# An antibody Fv at a helical surface of the spore protein Tlp

The surface covered by this antibody Fv comprised two helical stretches and the short loop between them, where a pair of phenylalanines lay among charged and small polar side chains. It belonged to Tlp, a small, acid-soluble spore protein from Bacillaceae.

Target sequence: MEWQAKPDDRSDNAEKIRNTIENTKENMRKADFSMKFSNEQDKQNAIEKNQRRKESIEGLQKELQEEQAFSNRND

Starting Fv: VH: QVQLVQSGAEVKKPGSSVKVSCKAFGGLSNLPALSWVRQAPGQGLEWMGRINLVFGTINYAQKFQGRVTLIADKSTNTAYMELSSLRSEDTAVYYCAGLLLTEDDNGRVIWGQGTMVTVSS VL: DIQMTQSPSSLSASVGDRVTITCRASQGVDTLLAWYQQKPEKAPKSLIYAADKLESGVPSRFSGSGSGTDFTLTISSLQPEDFATYYCQQYKSSLSTFGGGTKVEIK

Computed backbone of the complex, before any changes:
């Protein structure tokens, strides 16, 4: 009679994405803080790495929105 | 929270080396940095060096340059301080001191319990 | 290296007194300065971080102030358990340094 989506697989995906975003944000905070007692080379390396982390977060946030939109369609 | 637990007291002869461990319960990777500080009997606190655990950079106080080696092993959550060519004036309590990141993006220090190292002829 | 000059080296005070301990840095350290309390045969205990931020569980009679080169630890009403040696530490530089300590004795 009724089709049931398998939201557990999608729910697990969204949770994994959220966790990766939060871990990446925490790594950025640690790097920003560590710059305060770092030489200029380490500061520059940290700035570049945090820019890549910011871009990764933006991509993961888009992926999370897609997972949530897909989940809502299948309820 | 992170808690730092150090290895036990040591008695060493002049000219030898000592390796003091500092295990970080709660994870060494949760510390942006870890420093080593010593205190000779009746004296003040003396900073020896720091490992930046984010970048891997190590800074040594000039006095200890060439005699101290700092090591971090994230797989065992243990840091080490090795001091070579020991002399009687190296008799001291040795502390590891972790730098934690606070929620307001400041650093605060947590201390190990200390390790007494006695160098006697 | 950034030299930390701590004064006084020792002081005696009565219970209830206001006590002020100072640290002066030879170069600016922004607010990257900590204060520690150490009792005999014990590890140092963190009191203040980031110049003026009180560690959890530290009584509110302790306060820190300052930025740049001049820093102060104040005990607003000295208690018998405050007998100890106090140290400042700058952690801005890649080579951190401690002040020489201030021994506080209760009369």
């Amino acid at each position: 009679m009724e089709w049931q989506a398998k939201p557990d697989d999608r729910s697990d995906n969204a949770e994994k994405i959220r966790n990766t975003i939060e871990n990446t944000k925490e790594n950025m905070r640690k790097a920003d803080f560590s710059m305060k007692f770092s030489n200029e080379q380490d500061k520059q390396n940290a700035i570049e790495k945090n820019q890549r982390r910011k871009e990764s977060i933006e991509g993961l946030q888009k992926e999370l929105q897609e997972e949530q939109a897909f989940s809502n369609r299948n309820d | 929270q992170v808690q730092l637990v150090q290895s036990g007291a040591e008695v060493k002869k002049p000219g030898s080396s000592v390796k003091v461990s500092c295990k970080a319960f709660g994870g060494l990777s949760n510390l942006p940095a870890l420093s080593w500080v010593r205190q000779a009997p009746g004296q003040g606190l003396e900073w020896m060096g720091r490992i930046n655990l984010v970048f891997g950079t190590i800074n040594y106080a000039q006095k200890f340059q060439g005699r101290v080696t700092l090591i971090a092993d994230k797989s065992t959550n243990t840091a080490y301080m090795e001091l070579s060519s020991l002399r009687s004036e190296d008799t001291a309590v040795y502390y590891c001191a972790g730098l934690l990141l606070t929620e307001d993006d400041n650093g605060r220090v947590i201390w190990g319990q200390g390790t007494m190292v006695t160098v006697s002829s | 290296d950034i030299q930390m000059t701590q004064s006084p080296s020792s002081l005696s005070a009565s219970v209830g007194d206001r006590v002020t301990i100072t640290c002066r840095a030879s170069q600016g350290v922004d607010t990257l300065l900590a204060w520690y309390q150490q009792k005999p045969e014990k590890a140092p205990k963190s009191l203040i971080y980031a110049a003026d931020k009180l560690e959890s569980g530290v009584p509110s009679r302790f306060s820190g102030s300052g930025s740049g080169t001049d820093f102060t630890l104040t005990i607003s009403s000295l208690q018998p358990e405050d007998f100890a040696t106090y140290y400042c530490q700058q952690y801005k530089s890649s080579l951190s340094t401690f002040g020489g300590g201030t021994k506080v004795e209760i009369k």

All structures and outcomes were computed rather than measured, and real binding may differ. Residues were numbered sequentially along each chain, and those of the binder are marked VH or VL.

In the starting model, VH P32, A33, R50, L99 and L101 surrounded Tlp F33 and F37. CDR-H2 faced Tlp S34, S38, D42 and A46, while VH D105 formed a salt bridge with Tlp R29. Each mutant was made from the running best, initially the starting Fv, and compared with it.

## The tip of CDR-H2

VH F55Y added a hydroxyl to a ring that lay against Tlp S34, S38, D42 and A46. Predicted affinity fell, and the replacement was discarded. The tyrosine kept these contacts except that with S38, perhaps because the longer side chain had to shift.

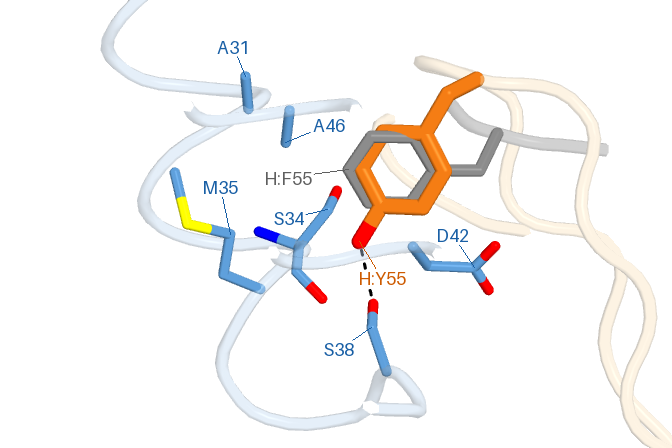
VH F55Y near Tlp S34, S38, D42 and A46, with the old side chain in gray, the new in orange and target residues in blue. These views use one predicted model apiece and draw its polar contacts as dashes; a bond that most other predictions lack is treated as absent in the text.

VH V54H and E103R replaced a valine resting on Tlp S34 and a glutamate that grazed Tlp R29. The pair was predicted to weaken binding and was not kept. The complex could not be modelled reliably, so crowding by the histidine and repulsion between the arginines remained conjectures.

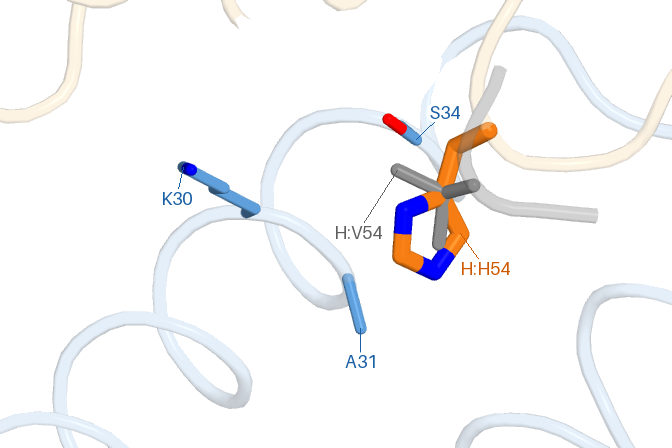
VH V54H beside Tlp K30, A31 and S34.

## CDR-H3 along the helix

VH E103I and N106T altered residues in marginal contact with Tlp R29 and F33, respectively. Predicted affinity declined, leaving the running best unchanged. The new side chains made similarly faint contacts, which did not explain the loss.

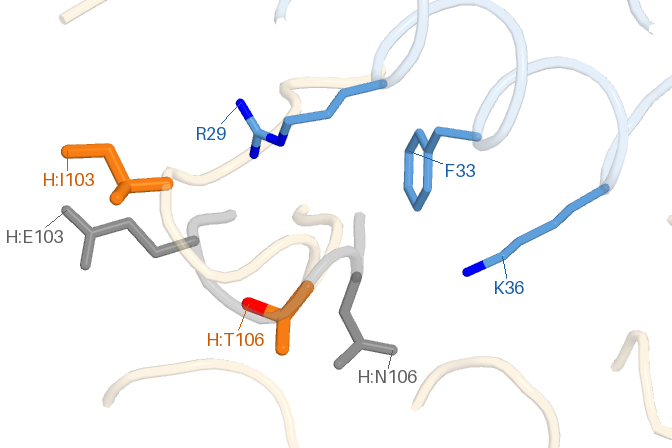
VH E103I and N106T with Tlp R29, F33 and K36.

VH L101F enlarged a leucine lying across Tlp R29, K30 and F33, while VH N106G removed a side chain at the edge of F33. This mutant was predicted to weaken binding greatly and was set aside. Its placement was uncertain; the ring may have been too bulky, or the glycine may have loosened the loop.

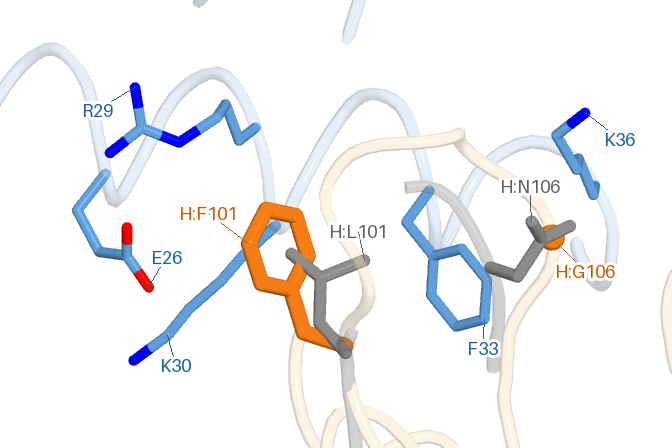
VH L101F and N106G near Tlp R29, K30, F33 and K36.

VH L101Q made the same leucine polar and came with VH G107S, at a glycine that skimmed Tlp F33. Predicted affinity fell steeply, and neither was retained. No dependable structure emerged. Glutamine would plausibly suit an aromatic ring and the aliphatic stems of arginine and lysine less well than leucine, although the serine could have contributed.

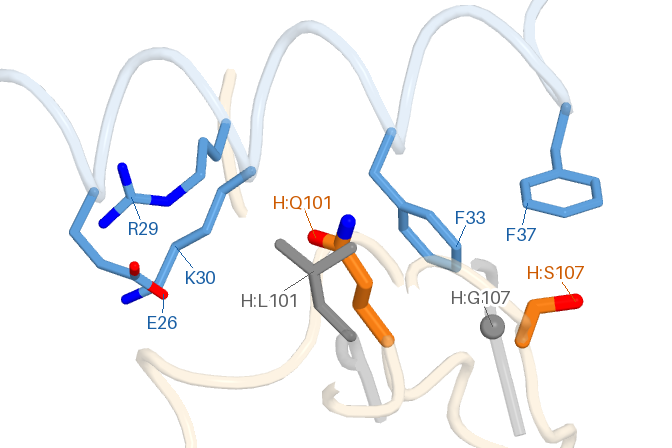
VH L101Q and G107S with Tlp R29, K30, F33 and F37.

VH L101G removed that leucine side chain, alongside VH S29T, at a serine brushing Tlp K30, and VL L32F, at a leucine against Tlp K36. Binding was predicted to be much weaker, and the mutant was dropped. Its contacts could not be assigned. Lost hydrophobic cover over Tlp F33 was a likely cause, but could not be separated from the other replacements.

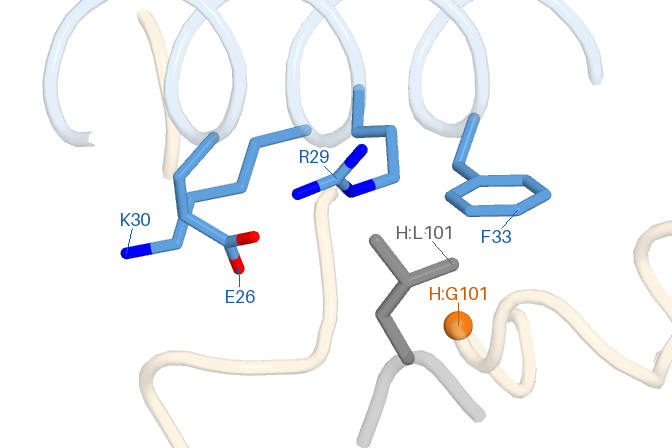
VH L101G opposite Tlp E26, R29, K30 and F33.

## CDR-H1 and the target phenylalanines

VH P32N, N52L and T57F replaced a proline lying on Tlp F33 and the residues hydrogen-bonded to Tlp S38 and D42. Predicted affinity fell, so the starting Fv remained the running best. The binding geometry was unresolved, but neither leucine nor phenylalanine could have supplied a side-chain hydrogen bond.

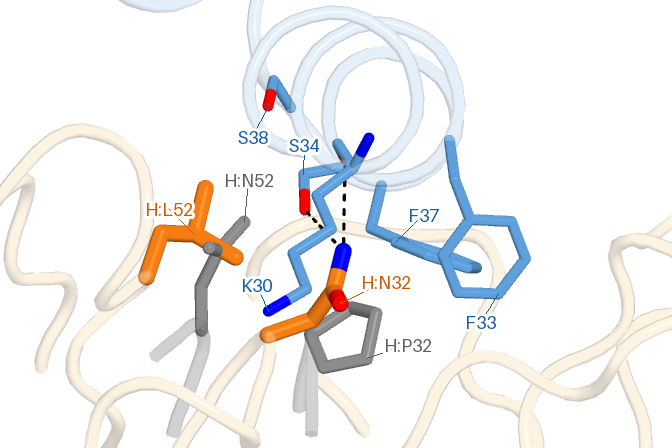
VH P32N and N52L near Tlp F33, S34, F37 and S38.

VH A33T enlarged an alanine seated against Tlp F37, and VH R108F changed a residue with no consistent target contact. Together they were predicted to weaken binding markedly and were rejected. Without a trustworthy model, crowding of F37 could not be distinguished from a disturbance of CDR-H3.

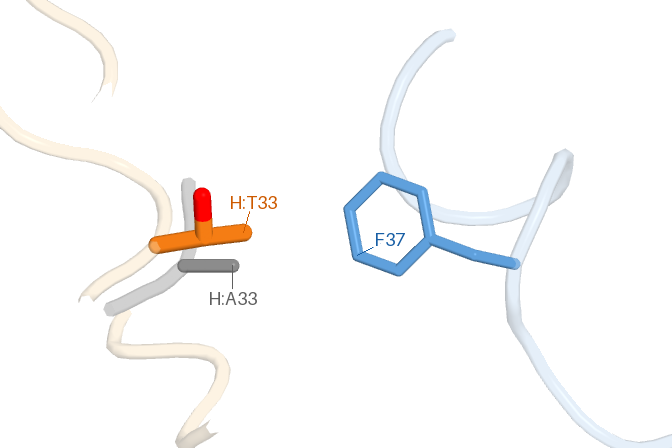
VH A33T beside Tlp F37, with the mutant laid onto the earlier design's pose.

VH P32L, L101M and N106Y changed the proline on Tlp F33, the leucine across Tlp R29, K30 and F33, and the asparagine bordering F33. Predicted affinity decreased, and the combination was not carried forward. The new leucine reached Tlp K30 as well as F33, and methionine preserved its predecessor's contacts. However, VH N52 lost its hydrogen bond to Tlp S38 and VH L99 left F33, which may have outweighed the gain.

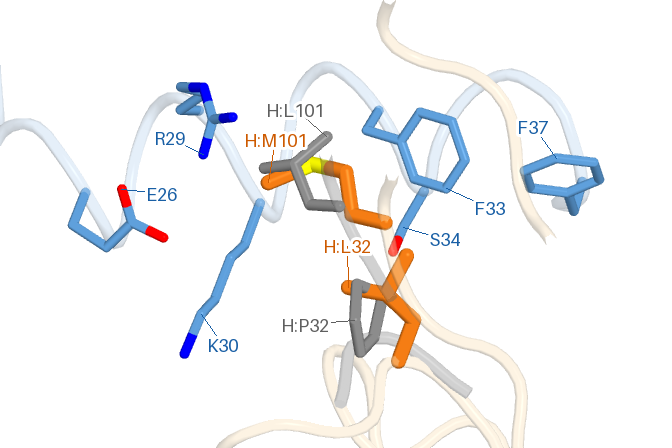
VH L101M and P32L with Tlp R29, K30, F33 and F37.

## CDR-H2, CDR-L3 and the edge of CDR-H3

VH F55H replaced the ring against Tlp S34, S38, D42 and A46, while VL K92G removed a lysine that lightly touched Tlp K36 and F37. Predicted affinity rose, and this mutant became the running best. The histidine rested only on D42, and the glycine just reached K36, so the contacts did not account for the gain. A compact polar ring may have suited the aspartate, or removing the lysine may have eased repulsion from K36.

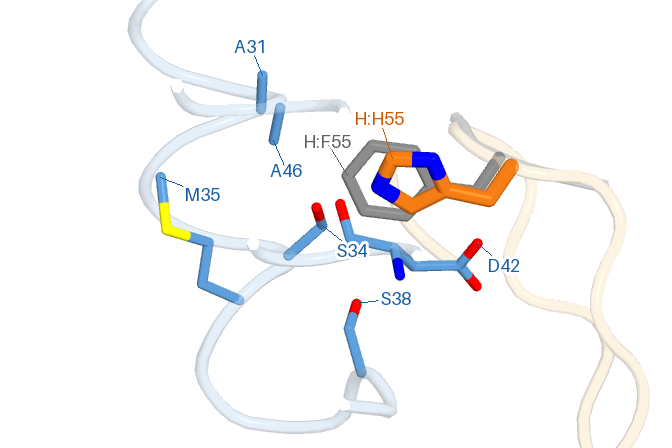
VH F55H among Tlp S34, S38, D42 and A46.

VH D104P replaced an aspartate that made no persistent contact with Tlp. It was predicted to weaken binding severely and was discarded. The proline grazed Tlp F33, but Tlp R29 lost both its backbone hydrogen bond with VH T102 and its salt bridge with VH D105. Proline's restricted backbone probably reshaped the loop that positioned them.

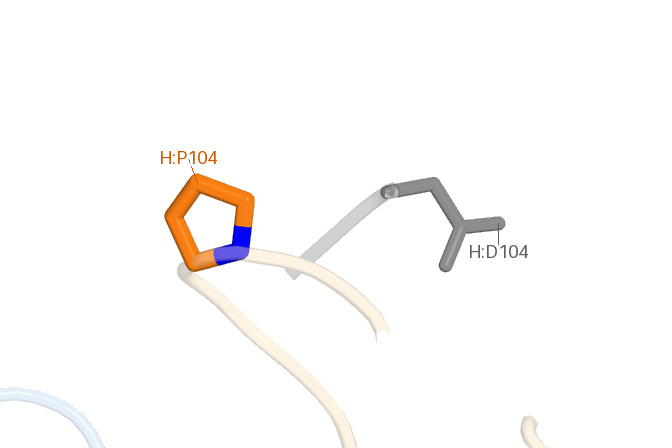
VH D104P, with the old binder laid onto the new pose and no target residue close enough to be drawn.

VL S94T added a methyl group to a serine at the fringe of Tlp F37. This replacement was predicted to strengthen binding and joined the running best. The threonine settled against Tlp S38, and VH H55 gained a hydrogen bond to Tlp S34. The modest extra bulk seemed to fill space beside the target loop while preserving polarity.

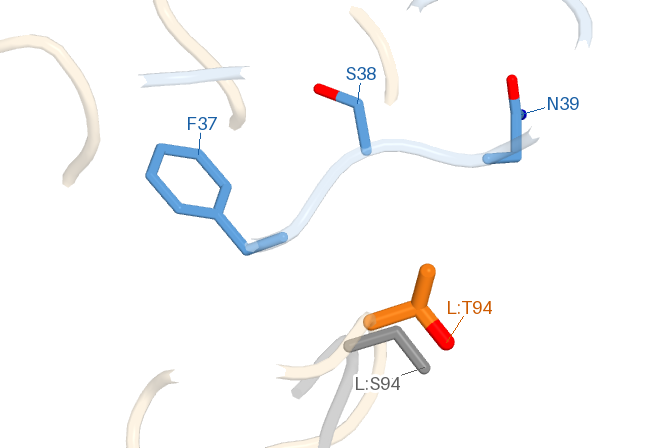
VL S94T next to Tlp F37, S38 and N39.

## The VH loops around the helical face

VH P32L, N106Y and V109I replaced the proline on Tlp F33, the asparagine at that ring's margin and a valine without stable target contact. Predicted affinity increased, and all three were carried forward. The leucine spanned Tlp K30, F33 and F37, whereas the tyrosine stayed peripheral and the isoleucine made no lasting contact. Elsewhere, VH E103 gained a backbone hydrogen bond to Tlp R29 and VL T94 reached Tlp N39, while VH V54 and L99 lost contact with Tlp K30 and F33, respectively.

Broader hydrophobic cover was a plausible reason. Yet VH P32L and N106Y had also appeared in the unsuccessful mutant containing VH L101M, so any benefit apparently depended on the surrounding sequence.

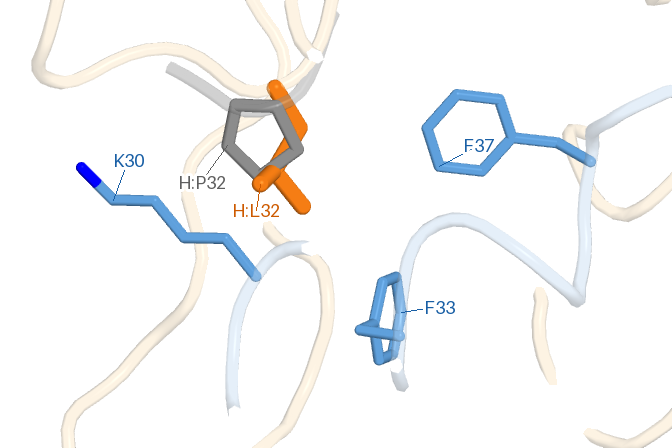
VH P32L against Tlp K30, F33 and F37.

VH N30Q lengthened an asparagine that brushed Tlp K30, and VH H55R replaced the histidine that now hydrogen-bonded to Tlp S34 and lay against D42 and A46. Predicted affinity dropped sharply, and the running best stood. The glutamine made no regular contact. The arginine formed a salt bridge with D42, but the S34 bond disappeared, as did those from VH N52 to Tlp S38 and VH T57 to D42. VH L32 also left Tlp F37, although VH L99 regained F33. The long arginine may have paired its charge at the expense of the neighbouring polar network.

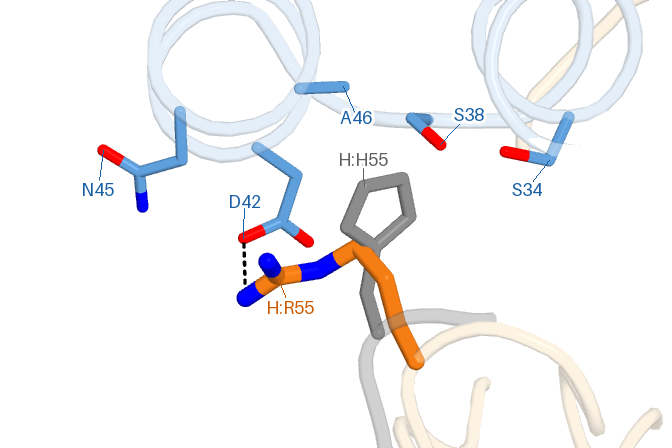
VH H55R with Tlp S34, S38, D42, N45 and A46.

VH Y106H exchanged a tyrosine in glancing contact with Tlp F33 for a smaller ring. Predicted affinity was essentially unchanged, and tyrosine was retained. The histidine was equally peripheral, suggesting that the choice between these rings mattered little.

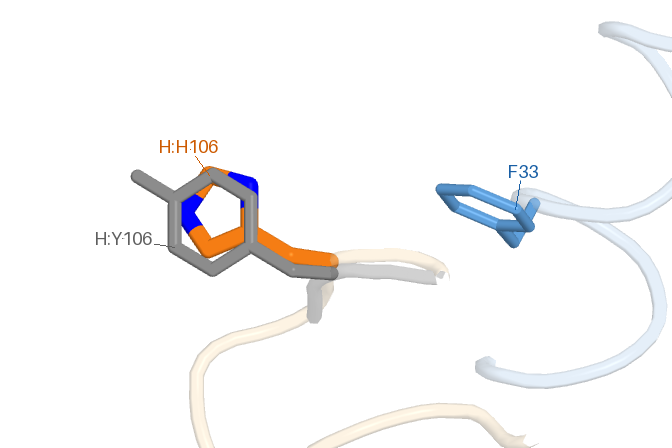
VH Y106H beside Tlp F33.

## The interface as a whole

The best design overall carried VH P32L, F55H, N106Y and V109I with VL K92G and S94T. Its interface was modelled with confidence, and its predicted affinity was far above that of the starting Fv.

Final Fv: VH: QVQLVQSGAEVKKPGSSVKVSCKAFGGLSNLLALSWVRQAPGQGLEWMGRINLVHGTINYAQKFQGRVTLIADKSTNTAYMELSSLRSEDTAVYYCAGLLLTEDDYGRIIWGQGTMVTVSS VL: DIQMTQSPSSLSASVGDRVTITCRASQGVDTLLAWYQQKPEKAPKSLIYAADKLESGVPSRFSGSGSGTDFTLTISSLQPEDFATYYCQQYGSTLSTFGGGTKVEIK

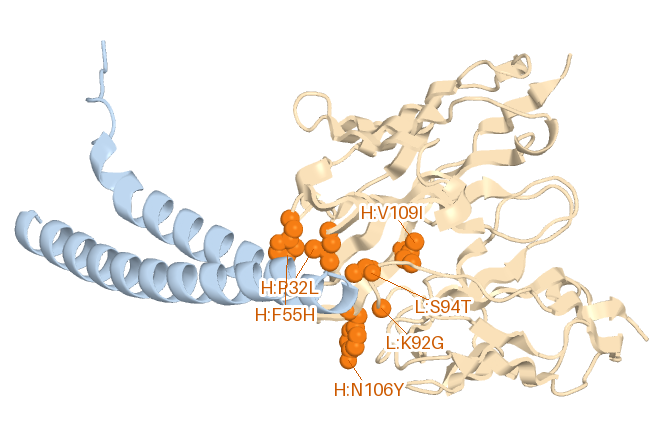
The whole final complex, with Tlp in pale blue, the Fv in pale orange and side chains that differ from the start as orange spheres.

The predictions favored aliphatic cover over Tlp F33 and F37, supplied by leucines at VH 32, 99 and 101 and a small alanine at VH 33, with VH R50 also bonding to the F37 backbone. Around Tlp S34, S38 and D42 they favored compact polar side chains: VH N52, H55 and T57, and VL T94. Acidic partners met the basic residues, VH D105 at Tlp R29 and VL D30 at Tlp K36, while backbone hydrogen bonds involving VH T102 and E103 further held R29.

The clearest replacements to avoid, each tested alone, were tyrosine at VH 55 and proline at VH 104. The predictions also disfavored every mutant that replaced VH L101, enlarged VH A33 or V54, put arginine at VH 55, or made VH N52 and T57 hydrophobic, although those changes were seen only in combination with others.